An antibody Fv against a UPF0033 domain-containing protein from Bacillota

Target sequence: MEIDVRGLSCPIPVIRTKAAVEKGEKSLLIMGDTEVARENVAKYLKGAGFSIVDNGVENGVWCIKAEK

Starting Fv: VH: QVQLPESGPRLVKPSETLSLTCSVSGESIIGDTLGWTWIRQHPGKGLEWIGNIYLNEVAKYSPSLKTRLTISIDTSKNQFYLRLNSATAADTAVYYCARINYLDYDSDHWGFGMDVWGQGTTVTVSS VL: DIVMTQSPLSLPVTPGEPASISCRSSQSLQASDGDNFLDWYLQKPGQSPQLLIYLASNRFSGVPDRFSGSGSGTYFTLKISRVEAEDVGVYYCMQTLSDPHTFGQGTKVEIK

The predicted pose of the binder on its target:
Amino acid sequence: MEIDVRGLSCPIPVIRTKAAVEKGEKSLLIMGDTEVARENVAKYLKGAGFSIVDNGVENGVWCIKAEK
Amino acid sequence: QVQLPESGPRLVKPSETLSLTCSVSGESIIGDTLGWTWIRQHPGKGLEWIGNIYLNEVAKYSPSLKTRLTISIDTSKNQFYLRLNSATAADTAVYYCARINYLDYDSDHWGFGMDVWGQGTTVTVSS
Amino acid sequence: DIVMTQSPLSLPVTPGEPASISCRSSQSLQASDGDNFLDWYLQKPGQSPQLLIYLASNRFSGVPDRFSGSGSGTYFTLKISRVEAEDVGVYYCMQTLSDPHTFGQGTKVEIK
């Protein structure tokens, strides 16, 4: 499942990620544009039992790929 | 029952640091809650957002206060804090702490809001 | 900053009659998924604020169904279908879409 959280204030990026996890999604790709949101989303996913497969930044856009 | 009493000095002299504590009782500060917030209300005025602190202990601050403001957490004491340096009379207000929590009864959309508030503490900045 | 403008600022009401408060934002509060990040709070006299409505239209747990929120984008409304004496206080809209989070000026509801 792909989730775009660019331009959104905290804690909205975590809320959207949590919503996908609560629906039972086990493979996620999340895109954002602030370092605070990247840190919060990664921390949430690790606490929810996901493995961070990729976590990178390109042209000011970060992408997290996570799998459970 | 979750409660959020605020505490700290009620009188602060100009140029000194305004320091407040929010004590979290009835739950762990590092539980499933999204984060914690400080809000203030000047005499006879509306509400003003000061800042939030989140799961990773990273804080976000109102731009108007950012250069003077620190929000921090002590998980061992189950408390979070407000420090506002170089206080002036303009910082006289009632200060509230609040919990930022998940709000969702529709499985497709999750919201958030300040669902528990402290009772407020009045801080006066005066000579 | 997103400026939140409430109308009216003072609203005298007669118990049993409806009331309506509007909130206008200087920018759209609607996220790409259609959610509007607009909340309503009530501060009763001498009390801390309390959450009434989140995501423009969802009542928080325990809020009576006489309260309803509606609107989208830049214009939102809180309605009280039949005002009760316990509804007096100052009502605030708040946006949480963008930093800094901002409140409206407040609408003081009082019994006339």

The site combines a target loop, G7 to P11, with two helical stretches. One carries I12, I15, R16, K18, A19 and E22, and the other V36, E39, N40, K43 and Y44. Antibody residues are labelled heavy or light, and all others belong to the target. Numbering runs sequentially along each chain and follows no antibody scheme.

All structures and binding outcomes here are computed, and none has been checked by experiment. Each mutant is compared with the baseline, the most favored design up to that point. The first baseline is the starting Fv, which the model cannot place reliably on the target.

The first mutant, heavy K60→E in CDR-H2, is expected to be a stronger binder and becomes the baseline. The Fv now takes up a defined position, with the glutamate resting against target C10 and V36. It forms no salt bridge, and with no trustworthy earlier structure for comparison, the contacts do not reveal why the charge reversal helps.

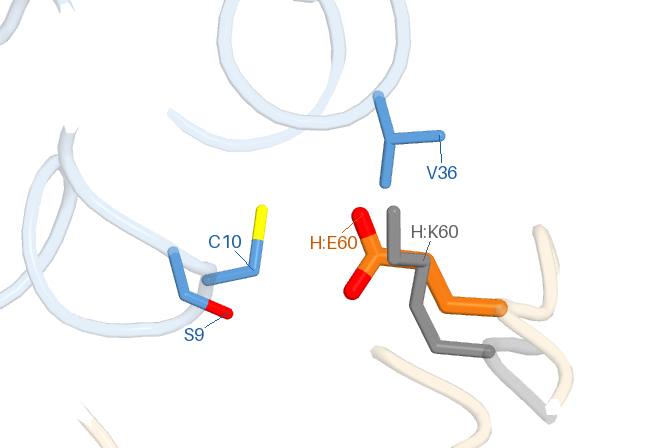
Heavy K60→E beside target S9, C10 and V36, with the old side chain gray, the new one orange and target residues blue. Dashes in these pictures mark polar contacts in a single prediction; the discussion ignores those that don't recur across predictions.

Heavy Y102→F in CDR-H3, together with light D99→A in CDR-L3, is disfavored by the calculation. Phenylalanine lies against target I15 and K18 just as tyrosine does. Light D99 hydrogen-bonds to target S9 through its side chain, whereas alanine does so through its backbone. Both mutations remove a polar group, and either could be responsible.

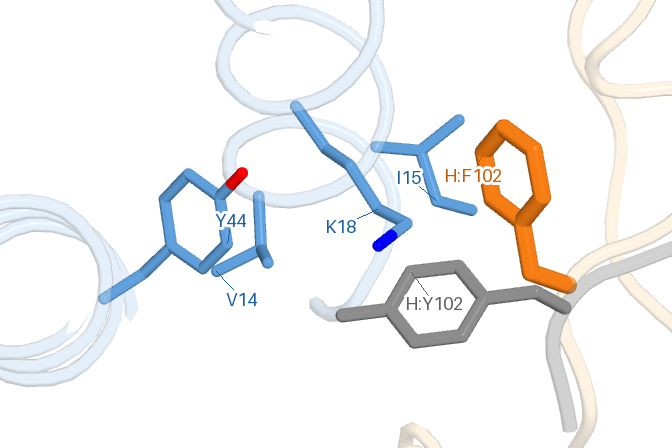
Heavy Y102→F with target V14, I15, K18 and Y44.

Heavy Y54→N in CDR-H2 leaves predicted binding about the same, and the baseline stands. Tyrosine hydrogen-bonds to the backbone of target C10 and covers C10, V36 and N40. The smaller asparagine gives this up for a hydrogen bond to N40, while heavy N56 settles against target K43. The new contacts may offset the loss of the ring.

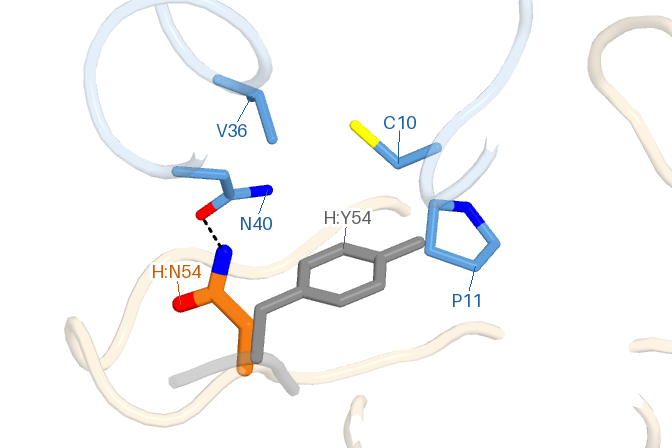
Heavy Y54→N with target C10, P11, V36 and N40.

With heavy Y102→E and light H101→K, the Fv is more likely to bind, by the model, and both mutations are carried forward. Glutamate gives up the tyrosine's contact with target I15 but forms a salt bridge with K18. In CDR-L3, lysine keeps the histidine's hydrogen bond to target S9 and adds one to the C10 backbone, as suits a long, flexible donor. The backbones of light T96 and L97 also gain bonds to S9, while light D99 loses its own. Either mutation, or both, could supply the gain.

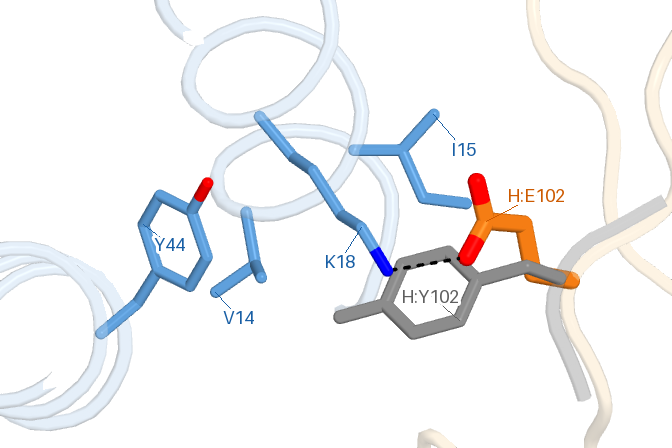
Heavy Y102→E with target V14, I15, K18 and Y44.

The pair heavy I100→T and light K101→L is expected to be a much weaker binder. The model no longer finds a dependable placement for the Fv. Heavy I100, in CDR-H3, only grazes target P11 in the baseline, whereas light K101 bonds to S9 and C10 in a way that a leucine side chain cannot. The lysine is the likelier loss, although the isoleucine may help to shape its own loop.

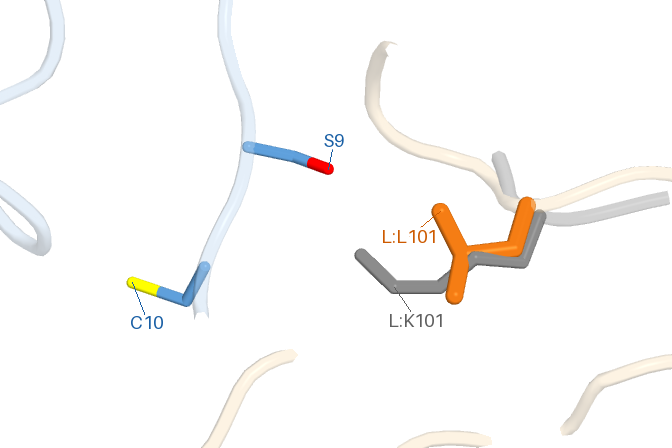
Light K101→L with target S9 and C10.

Light D99→A, now on its own, makes no appreciable difference to the calculation and is not kept. Aspartate and alanine both merely brush target S9. The carboxylate appears dispensable here, but this does not settle its role in the earlier baseline, where it was hydrogen-bonded.

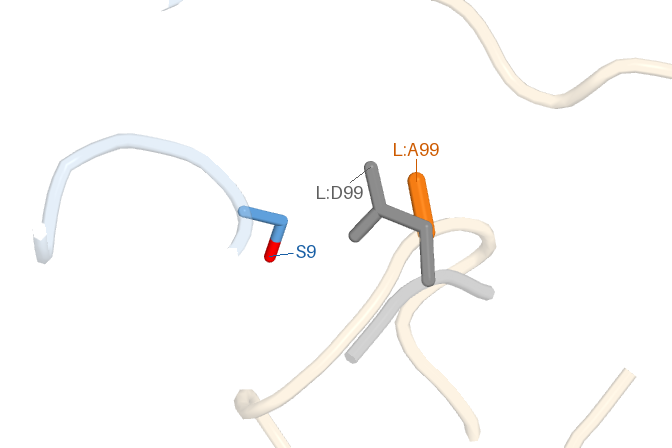
Light D99→A with target S9.

The calculation strongly disfavors heavy E102→Y combined with light K101→R. Tyrosine regains target I15 but forfeits the salt bridge to K18. Arginine keeps the bond to the C10 backbone and loses the one to S9, so a positive charge alone does not reproduce the lysine's contacts. Heavy Y54 also leaves N40. New contacts, from heavy D108 to target K23 and from light D33 and F37 to R16, apparently fail to compensate.

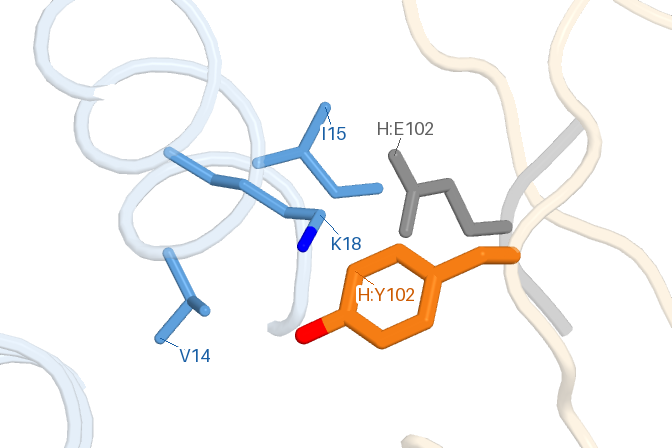
Heavy E102→Y with target V14, I15 and K18.

A mutant carrying heavy L34→F, N56→D and E102→D is less likely to bind, by the model. In CDR-H1, leucine sits against target P11 and I15, but the bulkier phenylalanine finds no lasting contact. In CDR-H2, asparagine hydrogen-bonds to N40, and aspartate bonds to that residue's backbone and touches K43 while coming close to the like charge of E39. Heavy D102 retains the K18 salt bridge and touches I15, and heavy T33 also meets K18. Lost nonpolar contact and charge repulsion are both plausible costs.

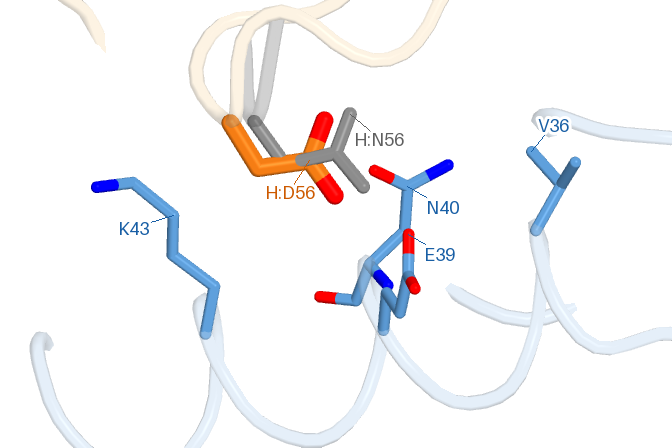
Heavy N56→D with target V36, E39, N40 and K43.

Heavy E60→S with heavy M114→I is expected to bind about as well as the baseline, which is retained. Serine only skims target V36, where glutamate lies against both C10 and V36. Neither residue at heavy 114, in CDR-H3, engages the target consistently. A negative charge at heavy 60 therefore seems unnecessary, and the first mutant may have benefited chiefly from losing the lysine.

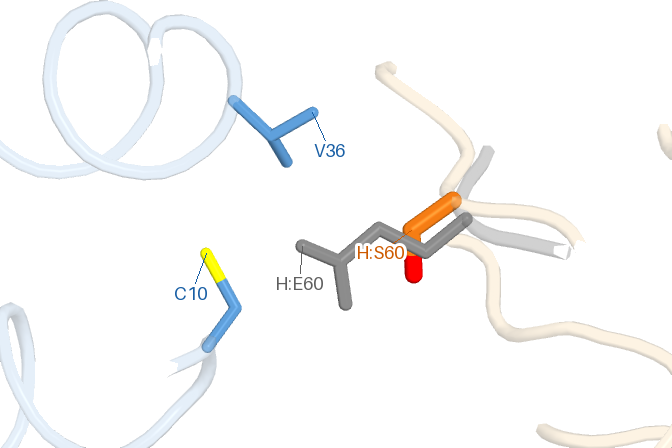
Heavy E60→S with target C10 and V36.

Combining heavy L34→G, heavy S107→T and light K101→R gives a design that is expected to be a weaker binder. Glycine has no side chain to lay against target P11 and I15, and arginine again misses S9 while holding the C10 backbone. Heavy 107, in CDR-H3, stays at the fringe of K23. Heavy D32 gains a salt bridge to K18 and contact with Y44, and heavy T33 meets V14, but heavy W110 leaves K18. The losses at heavy 34 and light 101 are the most evident suspects.

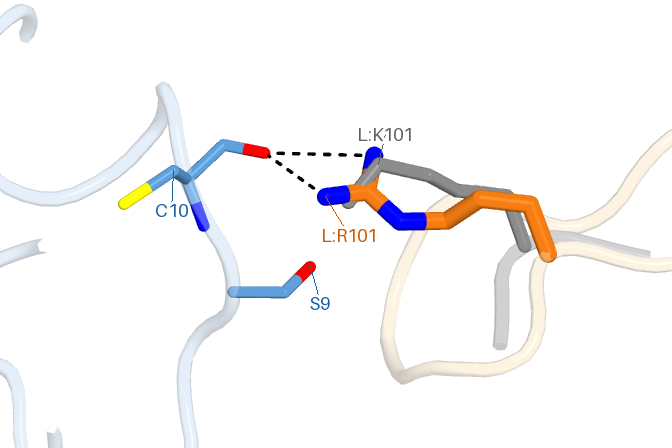
Light K101→R with target S9 and C10.

For heavy G111→L in CDR-H3, the prediction is essentially unchanged, and the mutation is set aside. Glycine is marginally in touch with target I15, and leucine finds no steady partner. Heavy W110 trades its backbone bond to R16 for a hydrogen bond to E22, and heavy N56 rests against N40. Light D99 bonds to S9 as the backbones of light T96 and L97 lose their bonds to that serine. These exchanges seem to cancel.

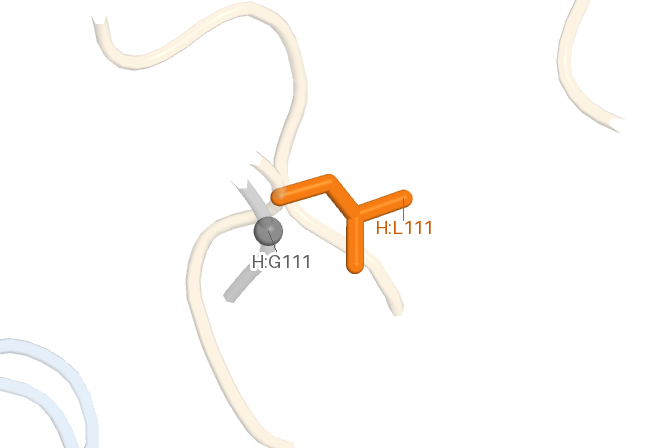
Heavy G111→L, with no target residue near enough to be drawn.

Light D35→A in CDR-L1 is neither favored nor disfavored, so the aspartate stays. Alanine loses the salt bridge to target R16, and the backbone bond from heavy W110 to R16 also disappears. The loss may be tolerated because water competes effectively for exposed charges, or because light D33 is nearby.

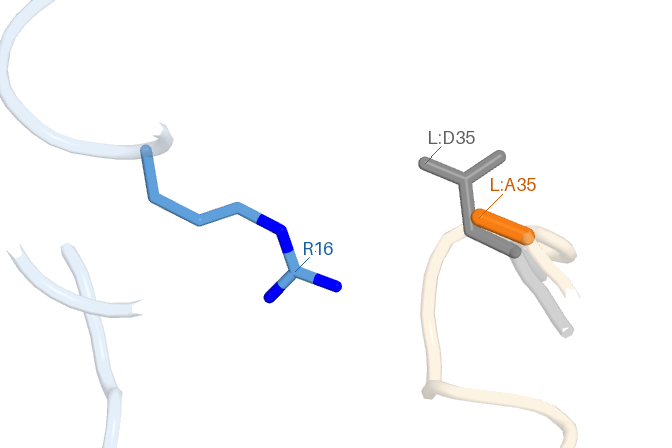
Light D35→A with target R16.

Heavy L34→R with heavy E60→V is less likely to bind, by the model. Arginine, a poor chemical match for target P11 and I15, makes no stable contact in the leucine's place. Valine keeps V36 but not C10, and heavy Y54 comes away from V36 and N40. Heavy D32 meets Y44 and heavy T33 meets V14 and I15, seemingly without making up the difference. Every replacement of heavy L34 has lost its nonpolar contacts, though always alongside other mutations.

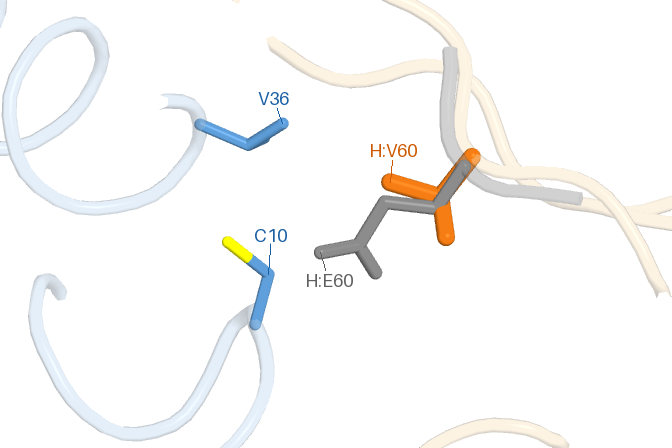
Heavy E60→V with target C10 and V36.

The combination of heavy N56→G, light L97→I and light D99→T is favored by the calculation and becomes the baseline. Glycine gives up the hydrogen bond to target N40, and heavy V58 now lies against that residue. Isoleucine preserves the leucine's contact with L8 and its backbone bonds to S9, while threonine, like aspartate, hardly reaches S9. The backbone of light S98 gains a bond to S9, and that of heavy W110 loses its bond to R16. The mutated residues gain no direct contacts, so the benefit may come from how their neighbours settle.

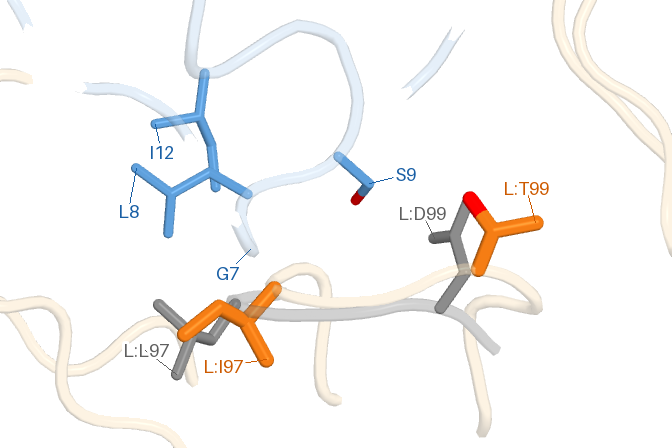
Light L97→I and D99→T with target G7, L8, S9 and I12.

A much weaker binder is expected from heavy E60→N paired with light S98→V. Asparagine loses target V36 and only grazes C10. In CDR-L3, valine loses the serine's backbone bond to S9 and sits loosely by G7 and S9, perhaps because its branched side chain alters the loop's fit. Heavy Y54 also withdraws from V36 and N40, and heavy V58 from E39. Both CDR-H2 and CDR-L3 loosen, and the blame cannot be divided.

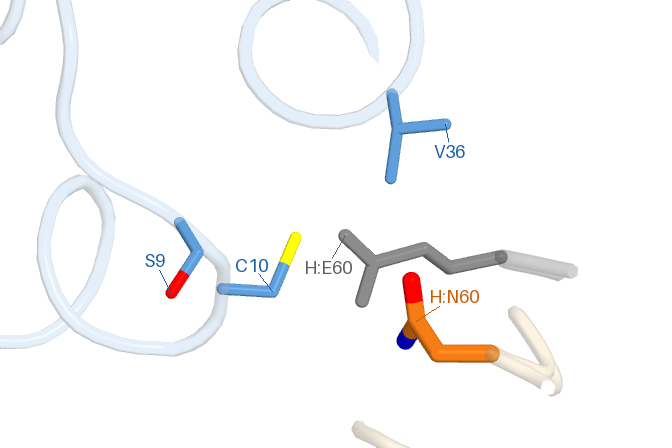
Heavy E60→N with target S9, C10 and V36.

Light D33→Y in CDR-L1 is about as likely to bind as the baseline, by the model, and is not adopted. The ring rests against target R16 in place of a salt bridge, and the bridge from light D35 goes too. An aromatic face can be a good partner for arginine, which may explain the even exchange.

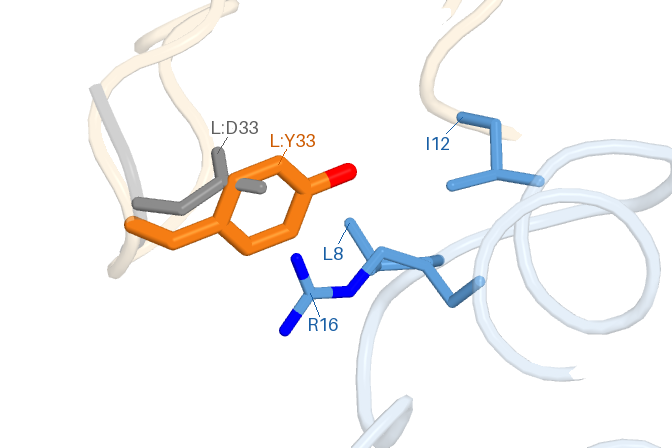
Light D33→Y with target L8, I12 and R16.

The calculation disfavors the mutant with heavy E60→D, heavy E102→G and light I97→L. The shorter aspartate loses target V36 and scarcely reaches C10, while glycine abolishes the K18 salt bridge. Leucine keeps the backbone bonds to S9 but here misses L8. Heavy V58 leaves N40, although heavy W110 recovers its backbone bond to R16. Each mutation removes a contact, so any of them could contribute.

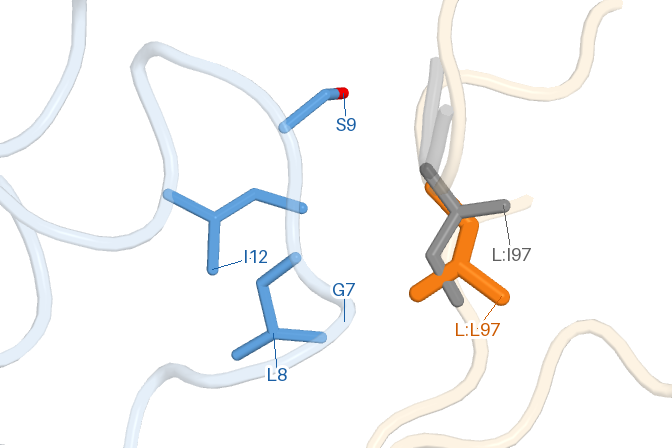
Light I97→L with target G7, L8, S9 and I12.

The best design overall carries heavy N56→G, K60→E and Y102→E, with light L97→I, D99→T and H101→K. It is expected to be a much stronger binder than the starting Fv, and its interface is modelled with confidence.

Final Fv: VH: QVQLPESGPRLVKPSETLSLTCSVSGESIIGDTLGWTWIRQHPGKGLEWIGNIYLGEVAEYSPSLKTRLTISIDTSKNQFYLRLNSATAADTAVYYCARINELDYDSDHWGFGMDVWGQGTTVTVSS VL: DIVMTQSPLSLPVTPGEPASISCRSSQSLQASDGDNFLDWYLQKPGQSPQLLIYLASNRFSGVPDRFSGSGSGTYFTLKISRVEAEDVGVYYCMQTISTPKTFGQGTKVEIK

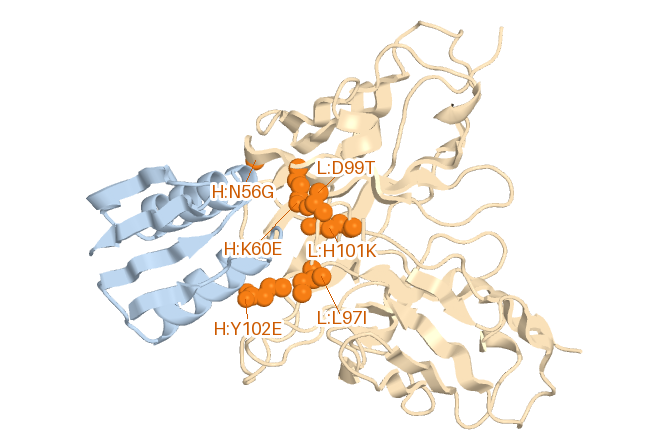
The final complex, with the target pale blue, the Fv pale orange and side chains that differ from the start as orange spheres.

At the target loop, the predictions favor hydrogen bonding. The backbones of light T96, I97 and S98 gather around S9, with light I97 against L8, and light K101 bonds to both S9 and the C10 backbone. On the neighbouring nonpolar surface they favor leucine at heavy 34, against P11 and I15. Heavy W110, heavy F112 and light F37 add aromatic contacts across P11, I12, I15 and A19, though none was varied.

The favored designs pair target K18 with an acid at heavy 102. Target R16 seems less demanding, since the aspartate at either light 33 or light 35 can be replaced at no clear predicted cost. Along the helix from V36 to Y44, heavy Y54, L55 and V58 provide cover and heavy E57 pairs with K43. Heavy 54 tolerates asparagine, and heavy 60 suits glutamate or serine better than the original lysine.

The predictions argue against leucine or arginine at light 101, valine at light 98, replacing heavy L34, removing the acid at heavy 102, and placing an acid at heavy 56 beside target E39. Mutants with valine, asparagine or aspartate at heavy 60 are also disfavored. All these cautions come from combined mutations, so the cost of each alone remains an inference.